The target is a bacterial RiboL-PSP-HEPN domain-containing protein, possibly just one domain of it: MMHNEEVNLSIEDCRQEMTRLKALIEVVGAMSPVSNFLTKYAAVRCCGTLEQGYKSIIADYYEQFSDQLVSFISTHVRESSKNPSLANICKILNAFDEDKCKLFKEKLQQLESGSMVKQSLDSINKVRNNVAHGIDISMSFNEIVEHFERALKILECLDLVLH

The starting binder is a nanobody of 118 residues: EVQLVESGGGLVQPGGSLRLSCTASGMISYILFMGWYRQAPGNQRELAATIFSGGLAFYADSVKGRFTISRDKNTVYLQMNSLKPEDTAVYYCHLIERVSPTERESYWGQGTQVTVSS

Modelled complex:
Amino acid sequence: MMHNEEVNLSIEDCRQEMTRLKALIEVVGAMSPVSNFLTKYAAVRCCGTLEQGYKSIIADYYEQFSDQLVSFISTHVRESSKNPSLANICKILNAFDEDKCKLFKEKLQQLESGSMVKQSLDSINKVRNNVAHGIDISMSFNEIVEHFERALKILECLDLVLH
Amino acid sequence: EVQLVESGGGLVQPGGSLRLSCTASGMISYILFMGWYRQAPGNQRELAATIFSGGLAFYADSVKGRFTISRDKNTVYLQMNSLKPEDTAVYYCHLIERVSPTERESYWGQGTQVTVSS
């Protein structure tokens, strides 16, 4: 459970939607063309949840210092077009504070499965990018959800250094 | 104790320029950001410009394009160009220090008067 309550709620909303999609895929069959569309939607939805999550954690932290900064922070962070890669997260962090990216990476390295977390984040970004470019995906619905759940550790680490 | 010493204020004609500086002294763990607030007579103190330790700079809409903030170590500068009578105010240096992962301290200068008058 993260300190950022809005992000906690957003993650749970995504999980509930994935549960409903799983039930639909089970009804129509995994080999159905409908399941292919639902799987592509799941990829976009999960990546979007990670993206909005990391942006909200960063923006909420810095907006608290002055009411006059809220619009500026929203433009620089919330409205950026940066996908939720470690490189992009750190680029945004380093614009505000030279130490935050270092601290964030240290938290990731303390995880037993830290390299798997990074690989899952990369996989979600890749599959979302393929869907966006009209490229078929071979990743199953269950694999997308597994990568999403592992990649959520990125948000937990970020929350630990920005609360 | 952290102390902020401002300089560079004064009287200038409309269209003129001034450069404010503020130097922080004392035991400072880590500067999160330094900047300038201003307070005109009868108004609330407002943030004019600030620069984060990573280099990202904020400007209020009323000064954007005319003011430039920069920082060199413990000194912050505000280059004020194309000054208008509306810029007349006491300008206060402001610093946020990160004391620990969860603790911040805020420091203020005593202020320097900027007067833009024909």

The site on the target is largely helical. Tyr61, Tyr62, Phe65, Leu69, Phe72, Ala95 and Phe96 form a hydrophobic surface, bordered by a charged stretch from Asp97 to Lys100. The nanobody meets it with all three CDR loops and framework residue Leu47. Residues are numbered sequentially along each chain, without an antibody numbering scheme. Every structure and binding effect described here is computed, and none is measured.

The first candidate changes binder Gly54 to Asn, in CDR2. The predicted consequence for binding is a large loss. Gly54 forms a backbone-to-backbone hydrogen bond with target Phe96, whereas with Asn the binder has no reliable modelled placement. Glycine tolerates close approaches and unusual backbone angles, so a side chain may be hard to accommodate here. The starting design remains the current lead.

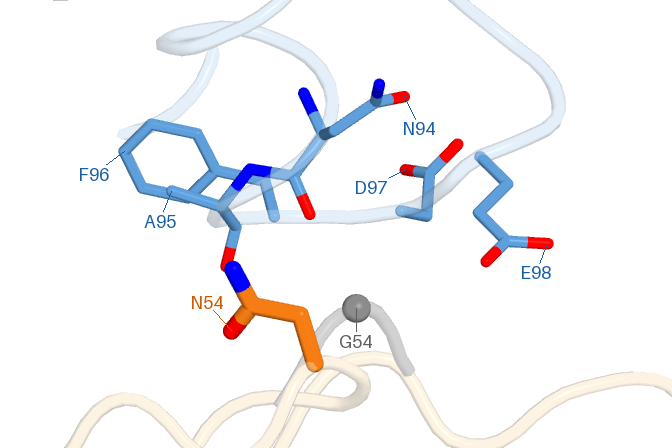
Gly54 to Asn beside target Ala95, Phe96 and Asp97, with the old side chain in gray, the new one in orange and target residues in blue. Here and below, any dashes link polar atoms that lie close in one sampled model; the text counts only contacts that most of the models share.

Next comes Phe58 to Gly, also in CDR2. The computed verdict is neutral, and the edit is not kept. The ring lies against target Leu69 and Phe72, while glycine only grazes Phe72. Binder Leu47 also loses Leu69, but Phe33 and Thr50 pick it up, which may compensate for the missing ring.

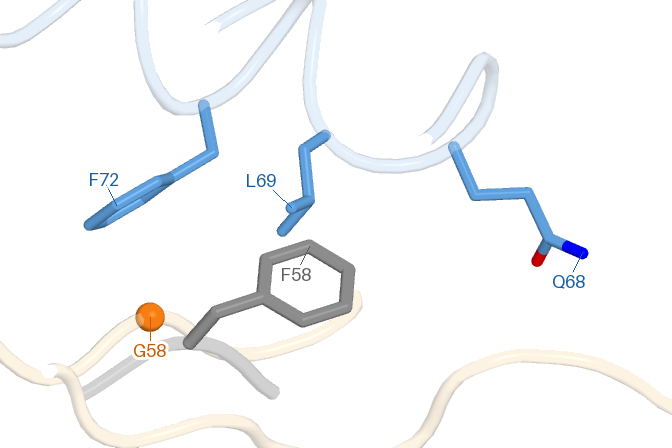
Phe58 to Gly, with target Gln68, Leu69 and Phe72.

Computationally, the binder carrying Leu56 to Met binds comparably to the current lead, which stays. Methionine retains this CDR2 position's contacts with target Phe72, Ala95 and Phe96, including the backbone hydrogen bond to Ala95. It gives up His76, while binder Phe52 gains Leu69. Either hydrophobic side chain seems to serve.

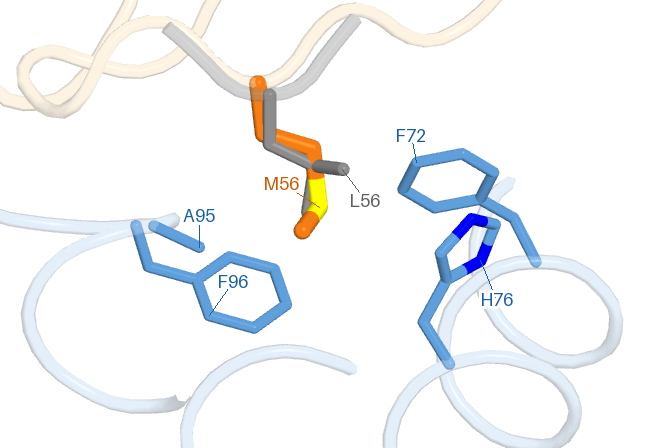
Leu56 to Met among target Phe72, His76, Ala95 and Phe96.

In CDR3, Arg104 to Tyr brings a predicted gain. Both residues hydrogen-bond to target Tyr61 and rest against Tyr61 and Phe65, but arginine also holds a positive charge near target Lys100. Relief of that repulsion is a plausible explanation. Binder Phe33, Thr50 and Phe52 additionally gain contact with target Leu69. This candidate becomes the current lead.

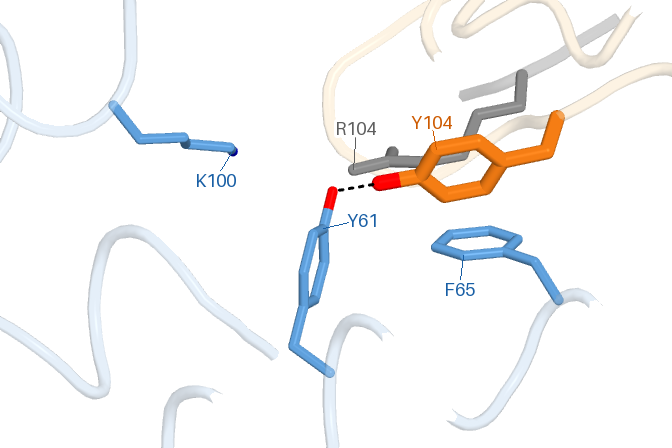
Arg104 to Tyr, with target Tyr61, Phe65 and Lys100.

For Ile96 to Tyr, also in CDR3, the computed verdict is a gain. Isoleucine scarcely reaches target Phe65, whereas the longer tyrosine settles against it. The better reach apparently outweighs the loss of a hydrogen bond from binder Ser53 to the backbone of target Phe96. The edit is carried forward.

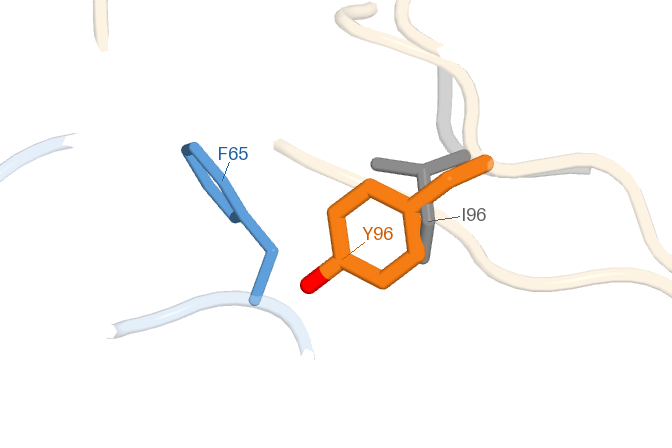
Ile96 to Tyr beside target Phe65.

The next candidate combines Leu32 to Phe in CDR1 with Gly54 to Asn, Leu56 to Asn and Ala57 to Gly in CDR2. It is predicted to bind far less well than the current lead and is set aside. In the lead, Leu32 touches target Phe65, Gly54 and Leu56 bond to the target backbone, and Ala57 has no steady partner. The variant yields no trustworthy complex to compare. Asn54 was damaging alone and could be enough to explain this, but the other edits' effects cannot be separated.

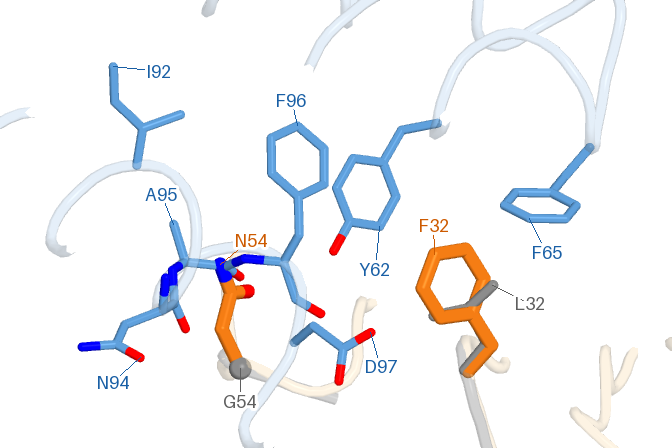
Gly54 to Asn and Leu32 to Phe, laid onto the earlier design's pose near target Tyr62, Phe65, Ala95 and Phe96.

Another candidate joins Tyr30 to His in CDR1, Ser53 to Arg in CDR2, and Tyr96 to Lys and Thr102 to Gly in CDR3. The predicted consequence is a gain, making it the current lead. Arg53 keeps the backbone bond to target Phe96, lies along Asp97 and adds salt bridges to Asp97 and Asp99, a natural match for this acidic edge. His30 preserves the hydrogen bond to Asp97 but loses tyrosine's packing there and its bond to the Glu98 backbone. Lys96 still contacts target Phe65, and Gly102 brushes His163, where threonine had no stable contact.

Elsewhere, binder Phe52 trades target Leu69 for Ile73, Arg98 loses its salt bridge to Asp97, and Tyr104 loses its hydrogen bond to Tyr61. The new salt bridges are an appealing explanation, but no single edit can be credited.

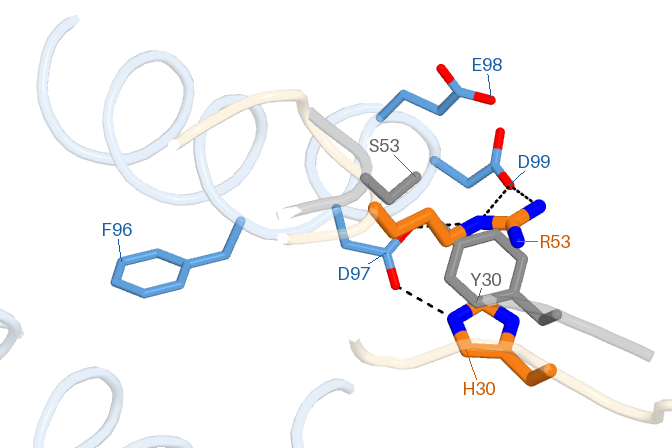
Ser53 to Arg and Tyr30 to His, with target Phe96, Asp97, Glu98 and Asp99.

Phe58 to Tyr earns a neutral verdict in the predictions and is not adopted. Both rings cover target Leu69 and Phe72, and the added hydroxyl finds no hydrogen-bond partner on the target.

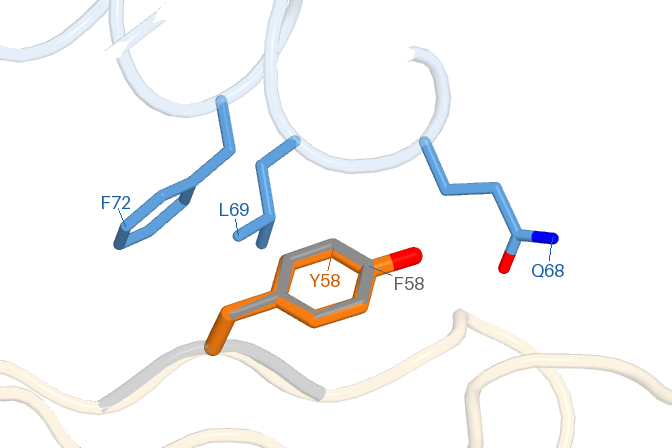
Phe58 to Tyr, with target Gln68, Leu69 and Phe72.

With Leu32 to Val, modelled binding is comparable to that of the current lead, so leucine stays. Valine keeps target Phe65 and adds Tyr62, while binder Tyr104 regains its hydrogen bond to Tyr61. Extra contacts do not necessarily amount to an advantage.

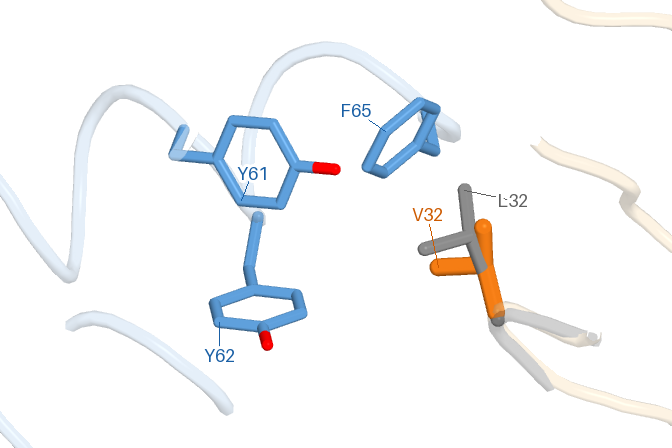
Leu32 to Val near target Tyr61, Tyr62 and Phe65.

Ala57 to Thr makes no appreciable difference to predicted binding and is left behind. Either residue only skims target Phe72, so the larger side chain has little to engage. Binder Phe52 loses Ile73 at no evident cost.

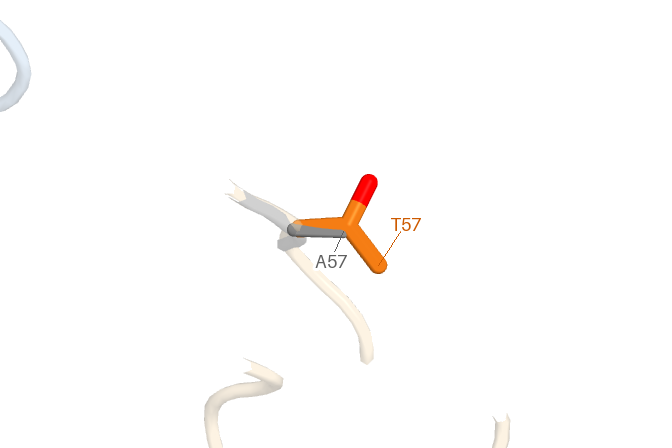
Ala57 to Thr, with no target residue close enough to be drawn.

Now take Phe33 to Pro in CDR1, together with Arg53 to Ser, Lys96 to Asn and Tyr104 to His. The computed verdict is a large loss, and the current lead stands. Ser53 gives up the salt bridges to target Asp97 and Asp99, and binder His30 loses its bond to Asp97. His104 no longer contacts target Tyr61, though it, Pro33 and Asn96 all still touch Phe65.

New hydrogen bonds to the target backbone, from Ser53 to Phe96, Asn96 to Phe65, His104 to Gln64 and Arg98 to His163, do not make up the difference. Losing the hold on the acidic edge may matter, as may proline's constraint on the binder backbone, but neither is tested alone.

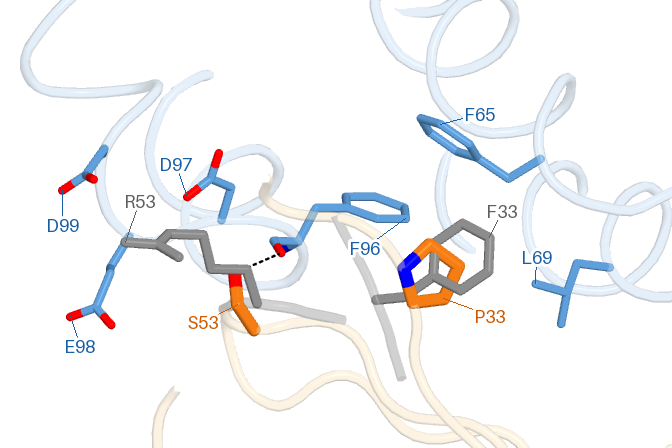
Arg53 to Ser and Phe33 to Pro, with target Phe65, Leu69, Phe96, Asp97 and Asp99.

The binder carrying Ala57 to Gly is predicted to bind about as well as the current lead, which is retained. The faint contact with target Phe72 persists, again suggesting that this side chain contributes little.

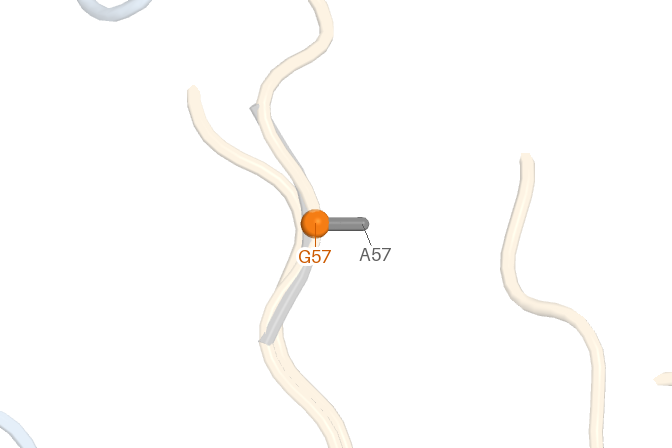
Ala57 to Gly, which has no target residue near enough to show.

Tyr104 to Asp leaves predicted binding essentially unchanged and is not kept. Aspartate loses target Tyr61 but stays against Phe65. Meanwhile, binder Arg98 leaves the vicinity of target Lys100, touches Phe65 and bonds to the His163 backbone. The result fits the idea that tyrosine's earlier benefit came more from removing a positive charge than from adding a ring.

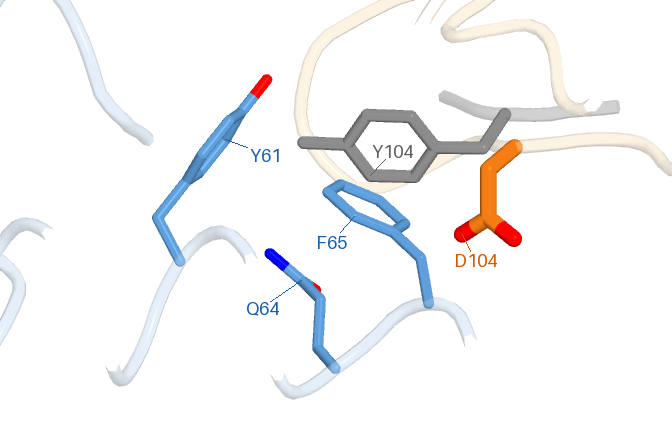
Tyr104 to Asp, with target Tyr61, Gln64 and Phe65.

For Lys96 to Gln, the computed verdict is neutral, and lysine remains. Both side chains can lay their methylene groups against target Phe65, so reach seems more important here than charge.

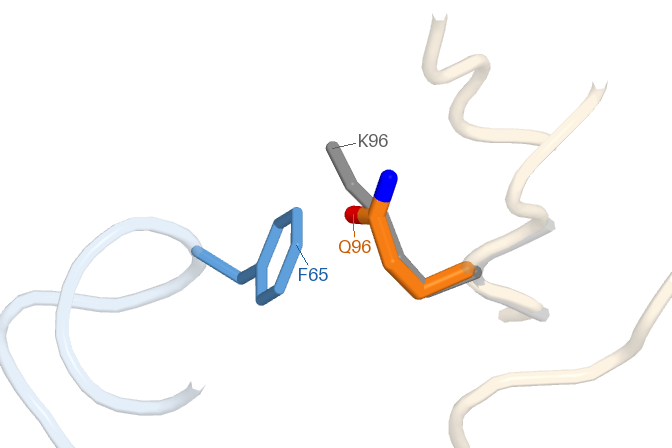
Lys96 to Gln beside target Phe65.

Computationally, the binder carrying Gly54 to Ser binds less well than the current lead, and glycine stays. Serine keeps the backbone bond to target Phe96, presses against that residue and adds hydrogen bonds to the backbones of Ala95 and Phe96. Binder Phe52 gains Phe72, and Gly102 bonds to His163. However, binder Leu56 loses both its backbone bond and its packing with Ala95. Even a small side chain at position 54 appears to disturb the fit of CDR2.

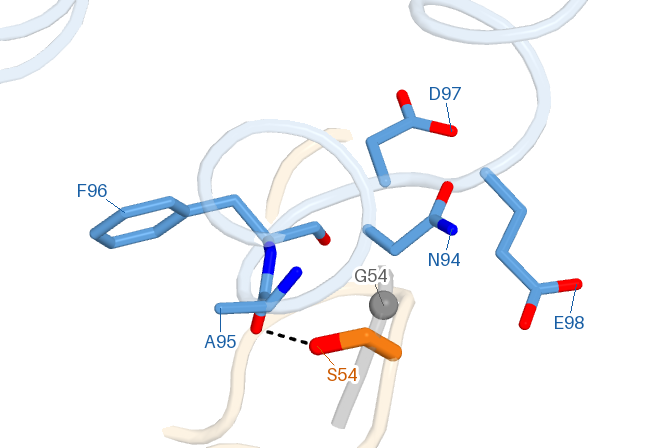
Gly54 to Ser, with target Asn94, Ala95, Phe96 and Asp97.

The best design overall carries Tyr30 to His, Ser53 to Arg, Ile96 to Lys, Thr102 to Gly and Arg104 to Tyr. Its interface is modelled with confidence, and it is predicted to bind far better than the starting nanobody.

Its sequence is: EVQLVESGGGLVQPGGSLRLSCTASGMISHILFMGWYRQAPGNQRELAATIFRGGLAFYADSVKGRFTISRDKNTVYLQMNSLKPEDTAVYYCHLKERVSPGEYESYWGQGTQVTVSS

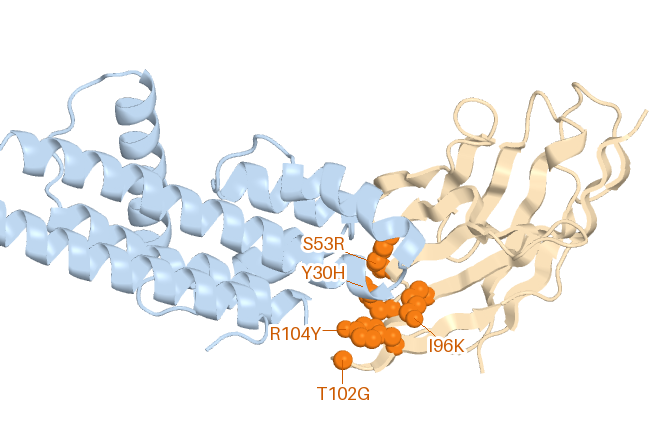
The whole final complex, with the target in pale blue, the binder in pale orange and side chains that differ from the start as orange spheres.

Against this target, the predictions favor a CDR2 whose backbone, at positions 53, 54 and 56, hydrogen-bonds to target Ala95 and Phe96. Keep glycine at 54, since both Ser and Asn are unfavorable. Binder Phe52 and a hydrophobic residue at 56, either Leu or Met, cover the neighboring nonpolar surface. At the target's acidic Asp97 and Asp99, the favored design uses Arg53 and a hydrogen-bonding residue at 30, although that evidence comes only from combined edits.

Around target Phe65, the predictions favor nonpolar contact from binder positions 32 and 33, and a side chain at 96 long enough to reach the ring, such as Tyr, Lys or Gln. At 104, near target Lys100, Tyr and Asp both serve, and arginine is best avoided. Positions 57 and 58 tolerate the single edits tried. Above all, the predictions argue against adding contacts at the expense of CDR2's close backbone fit.